The target is a DUF695 domain-containing protein from Pseudomonadota.

Target sequence: MTTRAEALGRIVRTWKDEQRILWSYVPELPSQPARDATPWLTILRWEYDGSAHEGMPTAEANQHMLMLEAALGKIERPEFCVEAYRRIGAGIREFYFYIADRDKFLDEFNNCLAEDPRYPITLKFYKDEEWSELRDLISDFKDVT

Starting antibody Fv, numbered sequentially along each chain: VH: QVQLQESGPGLVKPSETLSLTCTVSGFSDDSPNRHWVRQAPGKGLEWLGVITSRRVIFYNTPFTSRLTISVDTSKNQFSLKLSSVTAADTAVYYCARQDIPKPVHWGQGTLVTVSS VL: EIVLTQSPDFQSVTPKEKVTITCRASQSVEDDLHWYQQKPDQSPKLLIKHASTLMSGIPSRFSGSGSGTDFTLTINSLEAEDAATYYCQQVLERPRTFGQGTKLEIK

Co-folded model of the target and the binder:
């Protein structure tokens, strides 16, 4: 299942010191009703050891990240869970979603991962009714090629 | 609680470079937007520039040739350099930090006087 | 660049009265307009984000309204501690710009 960010996304590079960070995002906000349905910014963060690969994950870590991405794809749908953007580099993999309801999201998330390995991830939730984080990212990368 | 403190010389000679550092303490997020703003005595607020959470830099148009904003994450600091200063650059300089989704946190401000 | 023009520049107000400050943008800023309060010798304090969203810890006597080019900050029943200079700021695009400020004094 292809996420919104993967289907129509642009890729931008930035640098933290000398380590590359790759960003993937869709350069349009969804409609106002779609934003109203998903008011919770959800940040899924995976910290990994990037020291051997200039800030990028090992092949093993990357394989596990792809398994997590497949599980996330099963819960992504309009008006419930919509991926806004993602980043990788400098020892951090993050996914940024907007979700409808924190408790329902956690139930589906845990169910999707019930038979997966334990991933070294954390989740944080923020109310962001305006989708300001995606709007700001689009503005940041407006003139970046 | 996030706190910001500007530091640097309070007096700078004309034609030299004004250099300020903002030191951040108590922060809980490593991806903020980092702004510099100034205020000439008795005047309004003037936005100078930002280095965003995604490492993109924007400078206000009058300053594009003279202004440099940089970050040192290992020291929890970000800096401003303004070259070729004149008396018109005399102002209180503020740093500001914006975290997700928290309000913008401002430093206390530091007066920099440009004078011979 | 987007120019913000506030009105009035200065106002002397009796406590308990309603105060209205306007901000007009040279082009639409949608709802991307913030209001700041600055007391003498202090850094600015964000009161209202995105035209109408009151920041946590700000008294409910403050409110904001408007969209597009015309915005209003309202202080319902002014208190002595509200004596300050107020600035609007557009956050739609870079460079960010501020209005010239509105100074409120208490009679």
């Amino acid at each position: 299942m292809t996420t919104r960010a993967e289907a129509l996304g642009r890729i931008v590079r930035t640098w933290k010191d000398e380590q590359r960070i790759l960003w993937s995002y869709v350069p349009e906000l969804p409609s106002q009703p779609a934003r109203d349905a998903t008011p919770w910014l959800t940040i899924l963060r995976w910290e990994y050891d990037g020291s051997a690969h200039e800030g990028m994950p090992t092949a093993e870590a990357n394989q596990h990240m792809l398994m997590l991405e497949a599980a996330l794809g099963k819960i992504e749908r309009p008006e419930f869970c919509v991926e806004a953007y993602r980043r990788i580099g400098a020892g951090i993999r993050e996914f940024y979603f907007y979700i409808a309801d924190r408790d329902k999201f956690l139930d589906e998330f845990n169910n999707c991962l019930a038979e997966d390995p334990r991933y070294p991830i954390t989740l944080k939730f923020y109310k962001d009714e305006e989708w300001s984080e995606l709007r700001d990212l689009i503005s940041d990368f407006k003139d970046v090629t | 609680q996030v706190q910001l403190q500007e530091s640097g010389p309070g007096l700078v000679k004309p034609s030299e470079t004004l250099s300020l550092t903002c030191t951040v303490s108590g922060f809980s997020d490593d991806s903020p937007n980092r702004h510099w703003v100034r205020q000439a005595p008795g005047k309004g607020l003037e936005w100078l520039g930002v280095i965003t959470s995604r490492r993109v830099i924007f400078y206000n148009t009058p300053f594009t040739s003279r202004l440099t904003i940089s970050v040192d994450t290992s020291k929890n600091q970000f800096s401003l350099k303004l070259s070729s200063v004149t008396a018109a650059d005399t102002a209180v300089y503020y740093c500001a930090r914006q975290d997700i989704p928290k309000p913008v946190h401002w430093g206390q401000g530091t007066l920099v006087t440009v004078s011979s | 660049e987007i120019v913000l023009t506030q009105s009035p520049d200065f106002q002397s107000v009796t406590p308990k009265e309603k105060v209205t400050i306007t901000c007009r943008a040279s082009q639409s800023v949608e709802d991307d307009l913030h209001w700041y309060q600055q007391k003498p010798d202090q850094s600015p304090k964000l009161l209202i984000k995105h035209a109408s969203t009151l920041m946590s810890g700000i008294p409910s006597r403050f409110s904001g309204s408007g969209s597009g080019t015309d915005f209003t900050l309202t202080i319902n029943s002014l208190e002595a501690e509200d004596a300050a200079t107020y600035y609007c700021q557009q956050v739609l695009e870079r460079p960010r710009t501020f209005g010239q400020g509105t100074k409120l004094e208490i009679k």

All structures and binding effects here are predicted rather than measured, and may be mistaken.

Problem: Heavy Thr52 hydrogen-bonds to the target's Asp140, and heavy Val56 rests against target Asp140 and Phe141. Does heavy Thr52Phe/Val56Arg hurt binding?

Solution: Yes, predicted binding falls sharply, and the mutant cannot be placed reliably on the target. These CDR-H2 positions may lack room for such large side chains. The starting design remains the baseline.

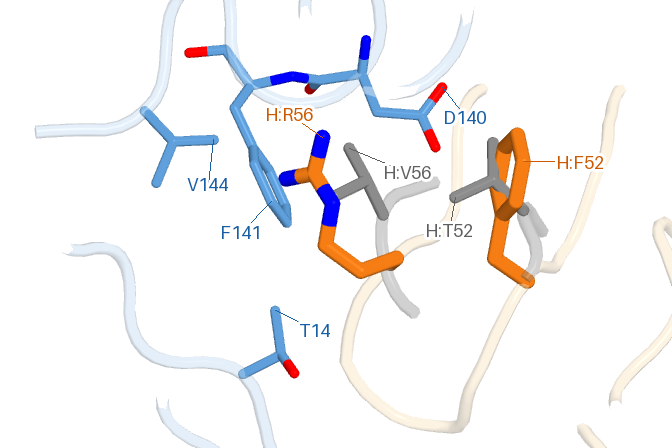
Heavy Thr52Phe/Val56Arg overlaid on the baseline pose, with old side chains gray, new ones orange, and target Thr14, Asp140, Phe141 and Val144 blue. In every panel, a dashed line is a polar contact in that particular model; only those that persist from model to model count as bonds in the text.

Problem: Heavy Ile100 touches target Glu133, while heavy Thr52 holds Asp140 on the same target helix. Would heavy Thr52Lys/Ile100His be expected to raise or lower binding?

Solution: Lower it greatly, most likely, and no dependable pose emerges. Lysine complements aspartate in charge, but may be too long to replace threonine's close hydrogen bond.

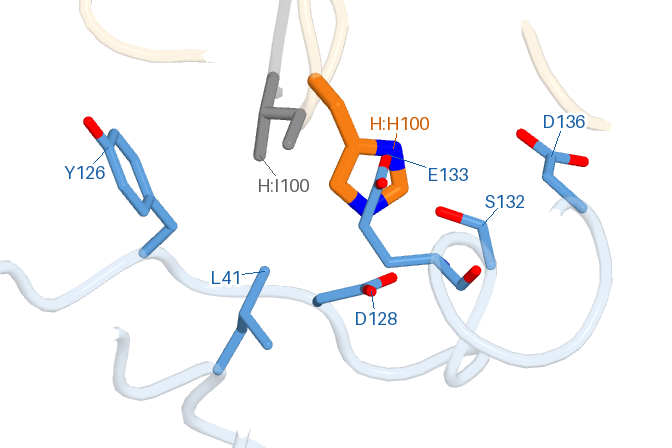
Heavy Ile100His on the baseline pose, near target Tyr126, Ser132 and Glu133.

Problem: Heavy Arg54 lies against the target's Trp23, Leu137 and Phe141, hydrogen-bonds to its Tyr85, and forms salt bridges with its Glu133 and Asp140. Light Asp32 pairs with target Arg135. Would heavy Arg54Asn/light Asp32Asn be a stronger or weaker candidate?

Solution: Far weaker, the prediction says, with no trustworthy structure. Neutral amides cannot form salt bridges, a plausible cost at either site.

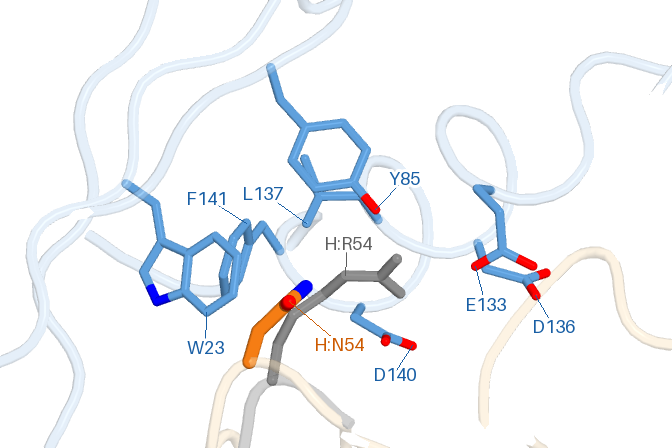
Heavy Arg54Asn among target Trp23, Glu133, Asp140 and Phe141.

Problem: Heavy Asp30 has no stable target contact, whereas light Arg94 bonds to target Ser139 and Asp140. Does heavy Asp30Ser/light Arg94Ser hurt binding?

Solution: Yes, modelled binding suffers badly, and the pose is uncertain. Losing the arginine's bonds is the obvious suspect, though the two mutations are not tested separately.

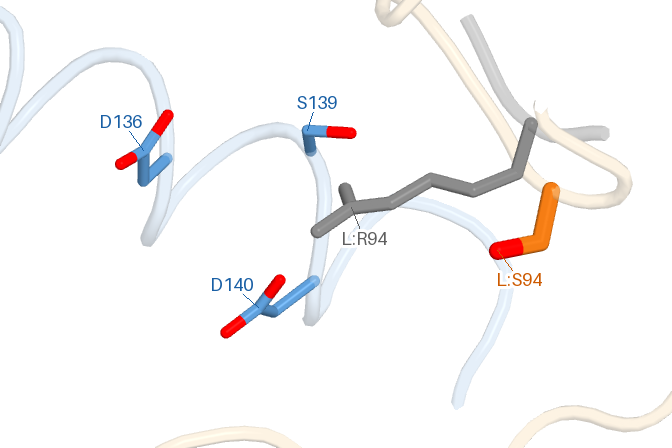
Light Arg94Ser beside target Asp136, Ser139 and Asp140.

Problem: Heavy Arg54 pairs with target Glu133 and Asp140, and light Asp32 with target Arg135. Would heavy Arg54Ser/light Asp32Ser raise or lower binding?

Solution: It is expected to lower it. There is no reliable pose to inspect, but small, neutral serines presumably give up both charge pairing and buried surface.

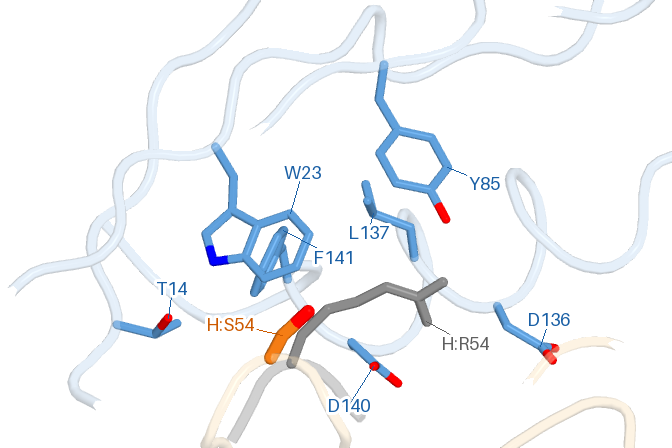
Heavy Arg54Ser on the baseline pose, facing target Trp23, Leu137 and Asp140.

Problem: Heavy Arg54 meets both hydrophobic and acidic target residues, while light Thr53 has no lasting partner. Would heavy Arg54Phe/light Thr53His be a stronger or weaker candidate?

Solution: Much weaker by prediction, without a convincing pose. A ring might suit the hydrophobic neighbors, but it cannot replace arginine's polar bonds.

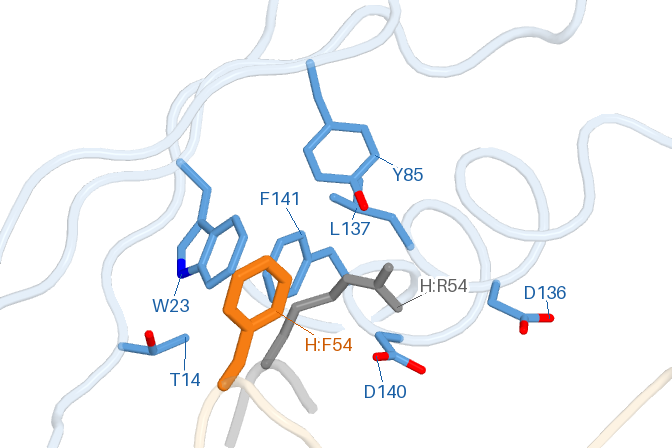
Heavy Arg54Phe on the baseline pose, near target Trp23, Tyr85 and Phe141.

Problem: Heavy Thr52 and Phe58 both press against target Asp140. Does heavy Thr52Lys/Phe58Asn hurt binding?

Solution: Yes, the computed loss is large, and the binding geometry is unresolved. Lengthening one side chain while shrinking the other probably spoils the fit around that aspartate.

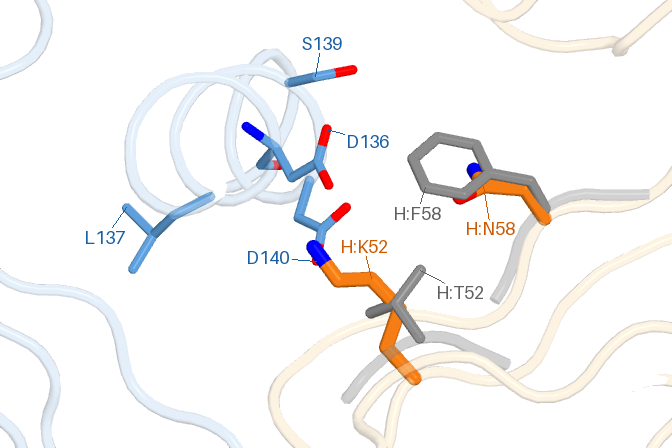
Heavy Thr52Lys/Phe58Asn on the baseline pose, around target Ser139 and Asp140.

Problem: Heavy Lys102 has no consistent contact, and light Asp31 only grazes target Arg135. Would heavy Lys102His/light Asp31Arg be expected to raise or lower binding?

Solution: Raise it greatly, most likely, and this mutant becomes the baseline. Light Arg31 forms a salt bridge with target Glu130, while heavy His102 brushes target Asp128 and Ser132. Reversing the charge beside an acidic loop may help outweigh two lost bonds, from heavy Arg54 to target Glu133 and from light Arg94 to target Ser139.

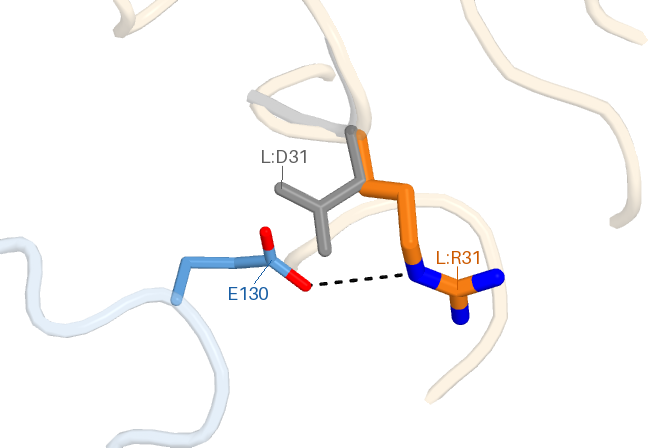
Light Asp31Arg beside target Glu130, with the previous binder overlaid on the new pose.

Problem: Heavy Arg54 still bridges to target Asp140, and light His50 leans on target Glu130. Would heavy Arg54Tyr/light His50Lys be a stronger or weaker candidate?

Solution: Weaker, according to the prediction. Heavy Tyr54 keeps the hydrophobic contacts but trades the salt bridge for a hydrogen bond, and heavy Thr52 lets go of target Asp140. Light Lys50 sits near target Arg135, where repulsion could add to the cost.

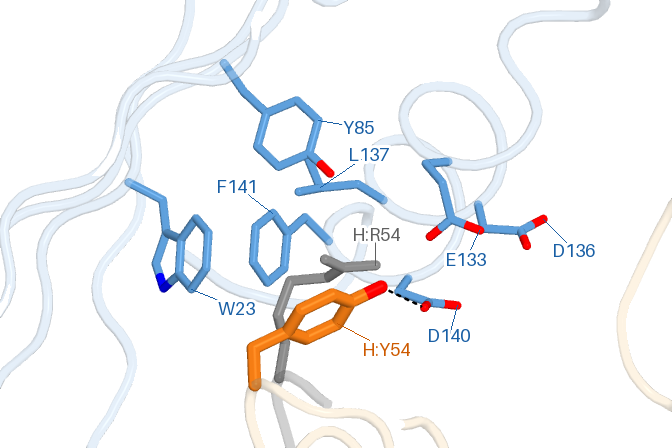
Heavy Arg54Tyr with target Trp23, Leu137, Asp140 and Phe141.

Problem: Light Arg31 pairs with target Glu130, and light Leu92 lies along target Arg135. Does light Arg31Lys/Leu92Glu hurt binding?

Solution: Yes, predicted binding drops. Light Glu92 gains a salt bridge to target Arg135, but light Lys31 touches target Glu130 without forming one. Arginine's broad, forked tip may matter beyond its charge.

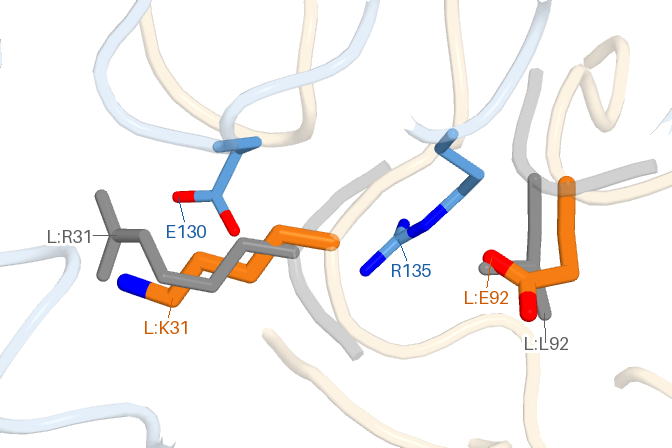
Light Arg31Lys/Leu92Glu opposite target Glu130 and Arg135.

Problem: Heavy Ser31 has no regular partner. Light Asp32 bridges to the target's Arg135 but also sits against its like-charged Glu130. Would heavy Ser31Asp/light Asp32Met raise or lower binding?

Solution: It raises computed binding by a wide margin, and both mutations join the baseline. Heavy Asp31 forms a salt bridge with target Lys16, and light Met32 nestles against target Glu130 and Arg135. The gain could come from the new charge pair, from relieved repulsion, or from both.

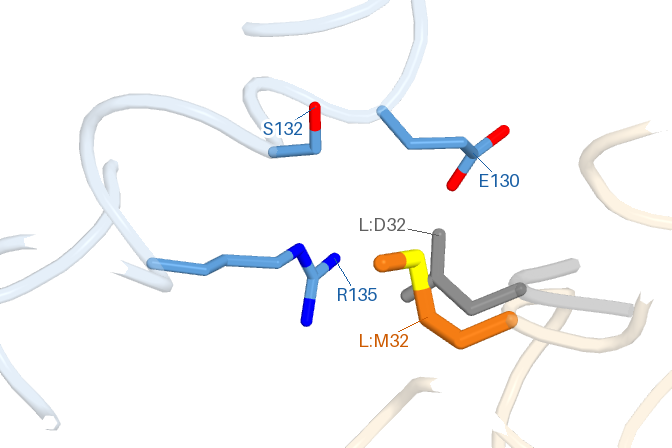
Light Asp32Met beside target Glu130, Ser132 and Arg135.

Problem: Heavy Arg54 holds target Asp140 by a salt bridge, and heavy Val56 touches the same residue. Would heavy Arg54Asn/Val56Leu be a stronger or weaker candidate?

Solution: Weaker, as modelled. Heavy Asn54 contacts target Thr14, Trp23 and Phe141, and heavy Leu56 reaches as far as target Val144. However, target Asp140 loses both that bridge and its hydrogen bond with heavy Thr52, which the added packing apparently cannot repay.

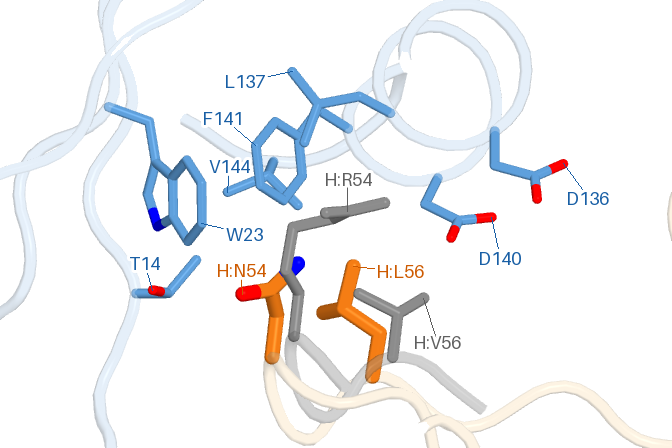
Heavy Arg54Asn/Val56Leu near target Trp23, Asp140, Phe141 and Val144.

Problem: Neither heavy Ser53 nor heavy Pro103 keeps in contact with the target. Does heavy Ser53Arg/Pro103Thr hurt binding?

Solution: No, it is predicted to help, and the baseline takes both mutations. Heavy Arg53 forms a salt bridge with target Glu133, while heavy Thr103 has no stable partner. Heavy Asp30 also picks up bonds to target Lys124 and Tyr126. These additions plausibly explain the gain, though removing proline could also adjust CDR-H3.

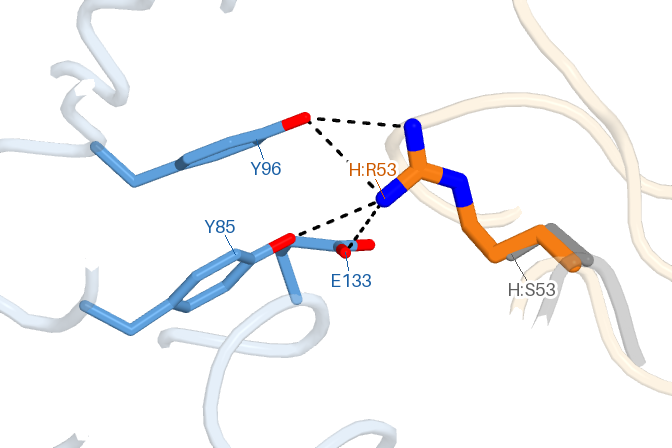
Heavy Ser53Arg with target Tyr85, Tyr96 and Glu133.

Problem: Heavy Val56 rests on target Asp140 and Phe141, and light Arg31 bridges to target Glu130. Would heavy Val56Asn/light Arg31Tyr be expected to raise or lower binding?

Solution: Lower it, most likely. Heavy Asn56 keeps the packing and adds a hydrogen bond to the backbone of target Asp140. Light Tyr31 touches target Glu130 without a salt bridge, and the links from heavy Asp30 to target Tyr126 and light Arg94 to target Asp136 disappear. Those losses seem to dominate.

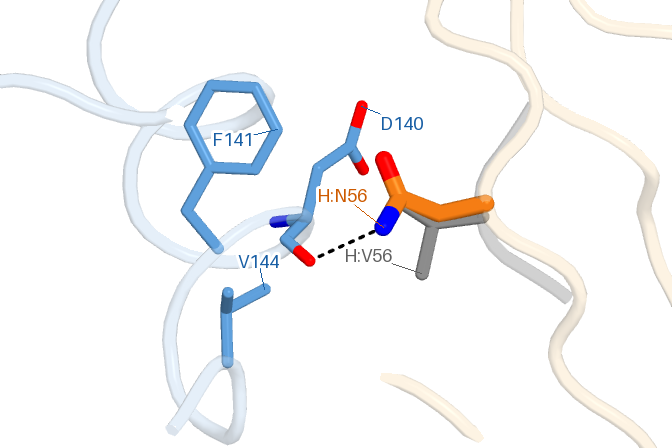
Heavy Val56Asn against target Asp140, Phe141 and Val144.

Problem: Heavy Pro101 sits on target Tyr126 and Asp128, and light Met32 on target Glu130, Ser132 and Arg135. Would heavy Pro101Lys/light Met32Asp be a stronger or weaker candidate?

Solution: Weaker in prediction, so the baseline stands. Heavy Lys101 retains only target Tyr126. Light Asp32 regains its bridge to target Arg135 but gives up methionine's packing, while heavy Asp30 and Gln98 lose their target bonds. Close fit may count for more here than added charge.

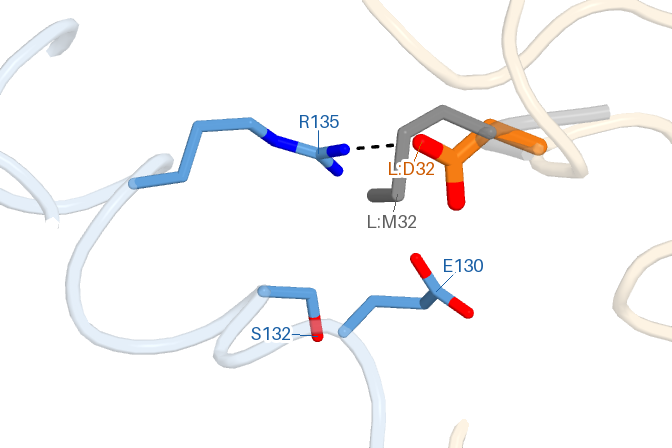
Light Met32Asp near target Glu130, Ser132 and Arg135.

The best design overall carries heavy Ser31Asp/Ser53Arg/Lys102His/Pro103Thr and light Asp31Arg/Asp32Met. It is predicted to bind far better than the start, through a confidently modelled interface.

Its sequence: VH: QVQLQESGPGLVKPSETLSLTCTVSGFSDDDPNRHWVRQAPGKGLEWLGVITRRRVIFYNTPFTSRLTISVDTSKNQFSLKLSSVTAADTAVYYCARQDIPHTVHWGQGTLVTVSS VL: EIVLTQSPDFQSVTPKEKVTITCRASQSVERMLHWYQQKPDQSPKLLIKHASTLMSGIPSRFSGSGSGTDFTLTINSLEAEDAATYYCQQVLERPRTFGQGTKLEIK

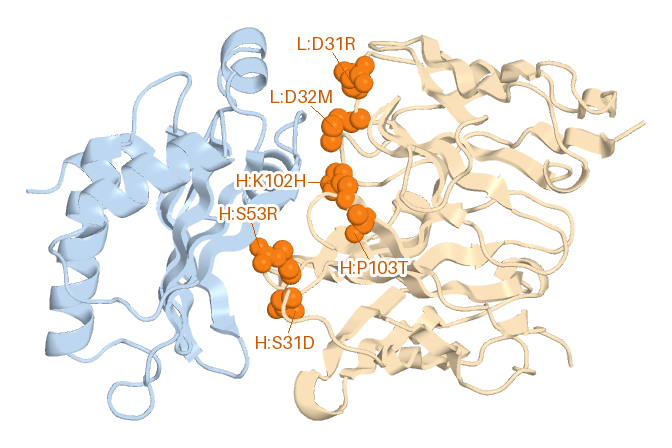
The final complex, with the target pale blue, the binder pale orange, and side chains that differ from the start as orange spheres.

The predictions favor a binder that grips the target's acidic helix at Glu133, Asp136 and Asp140, using arginines at heavy 53 and 54 and light 94 and 96. Heavy Arg54 seems especially well suited because it also lies against the target's Trp23, Leu137 and Phe141. Compact heavy Thr52 and Val56, together with aromatic heavy Phe58, complete the fit around target Asp140.

Around that core, they favor aspartates at heavy 29 to 31 facing target Lys124 and Lys16, heavy Ile100 and Pro101 against target Tyr126, and heavy His102 beside target Asp136. Near target Glu130, they prefer arginine at light 31 and neutral methionine at light 32.

Because the mutations come in pairs, each single-residue preference is an inference. With that caution, the predictions argue against bulky side chains at heavy 52, against replacing the arginines at heavy 54, light 31 or light 94, and against adding a salt bridge at the expense of existing packing.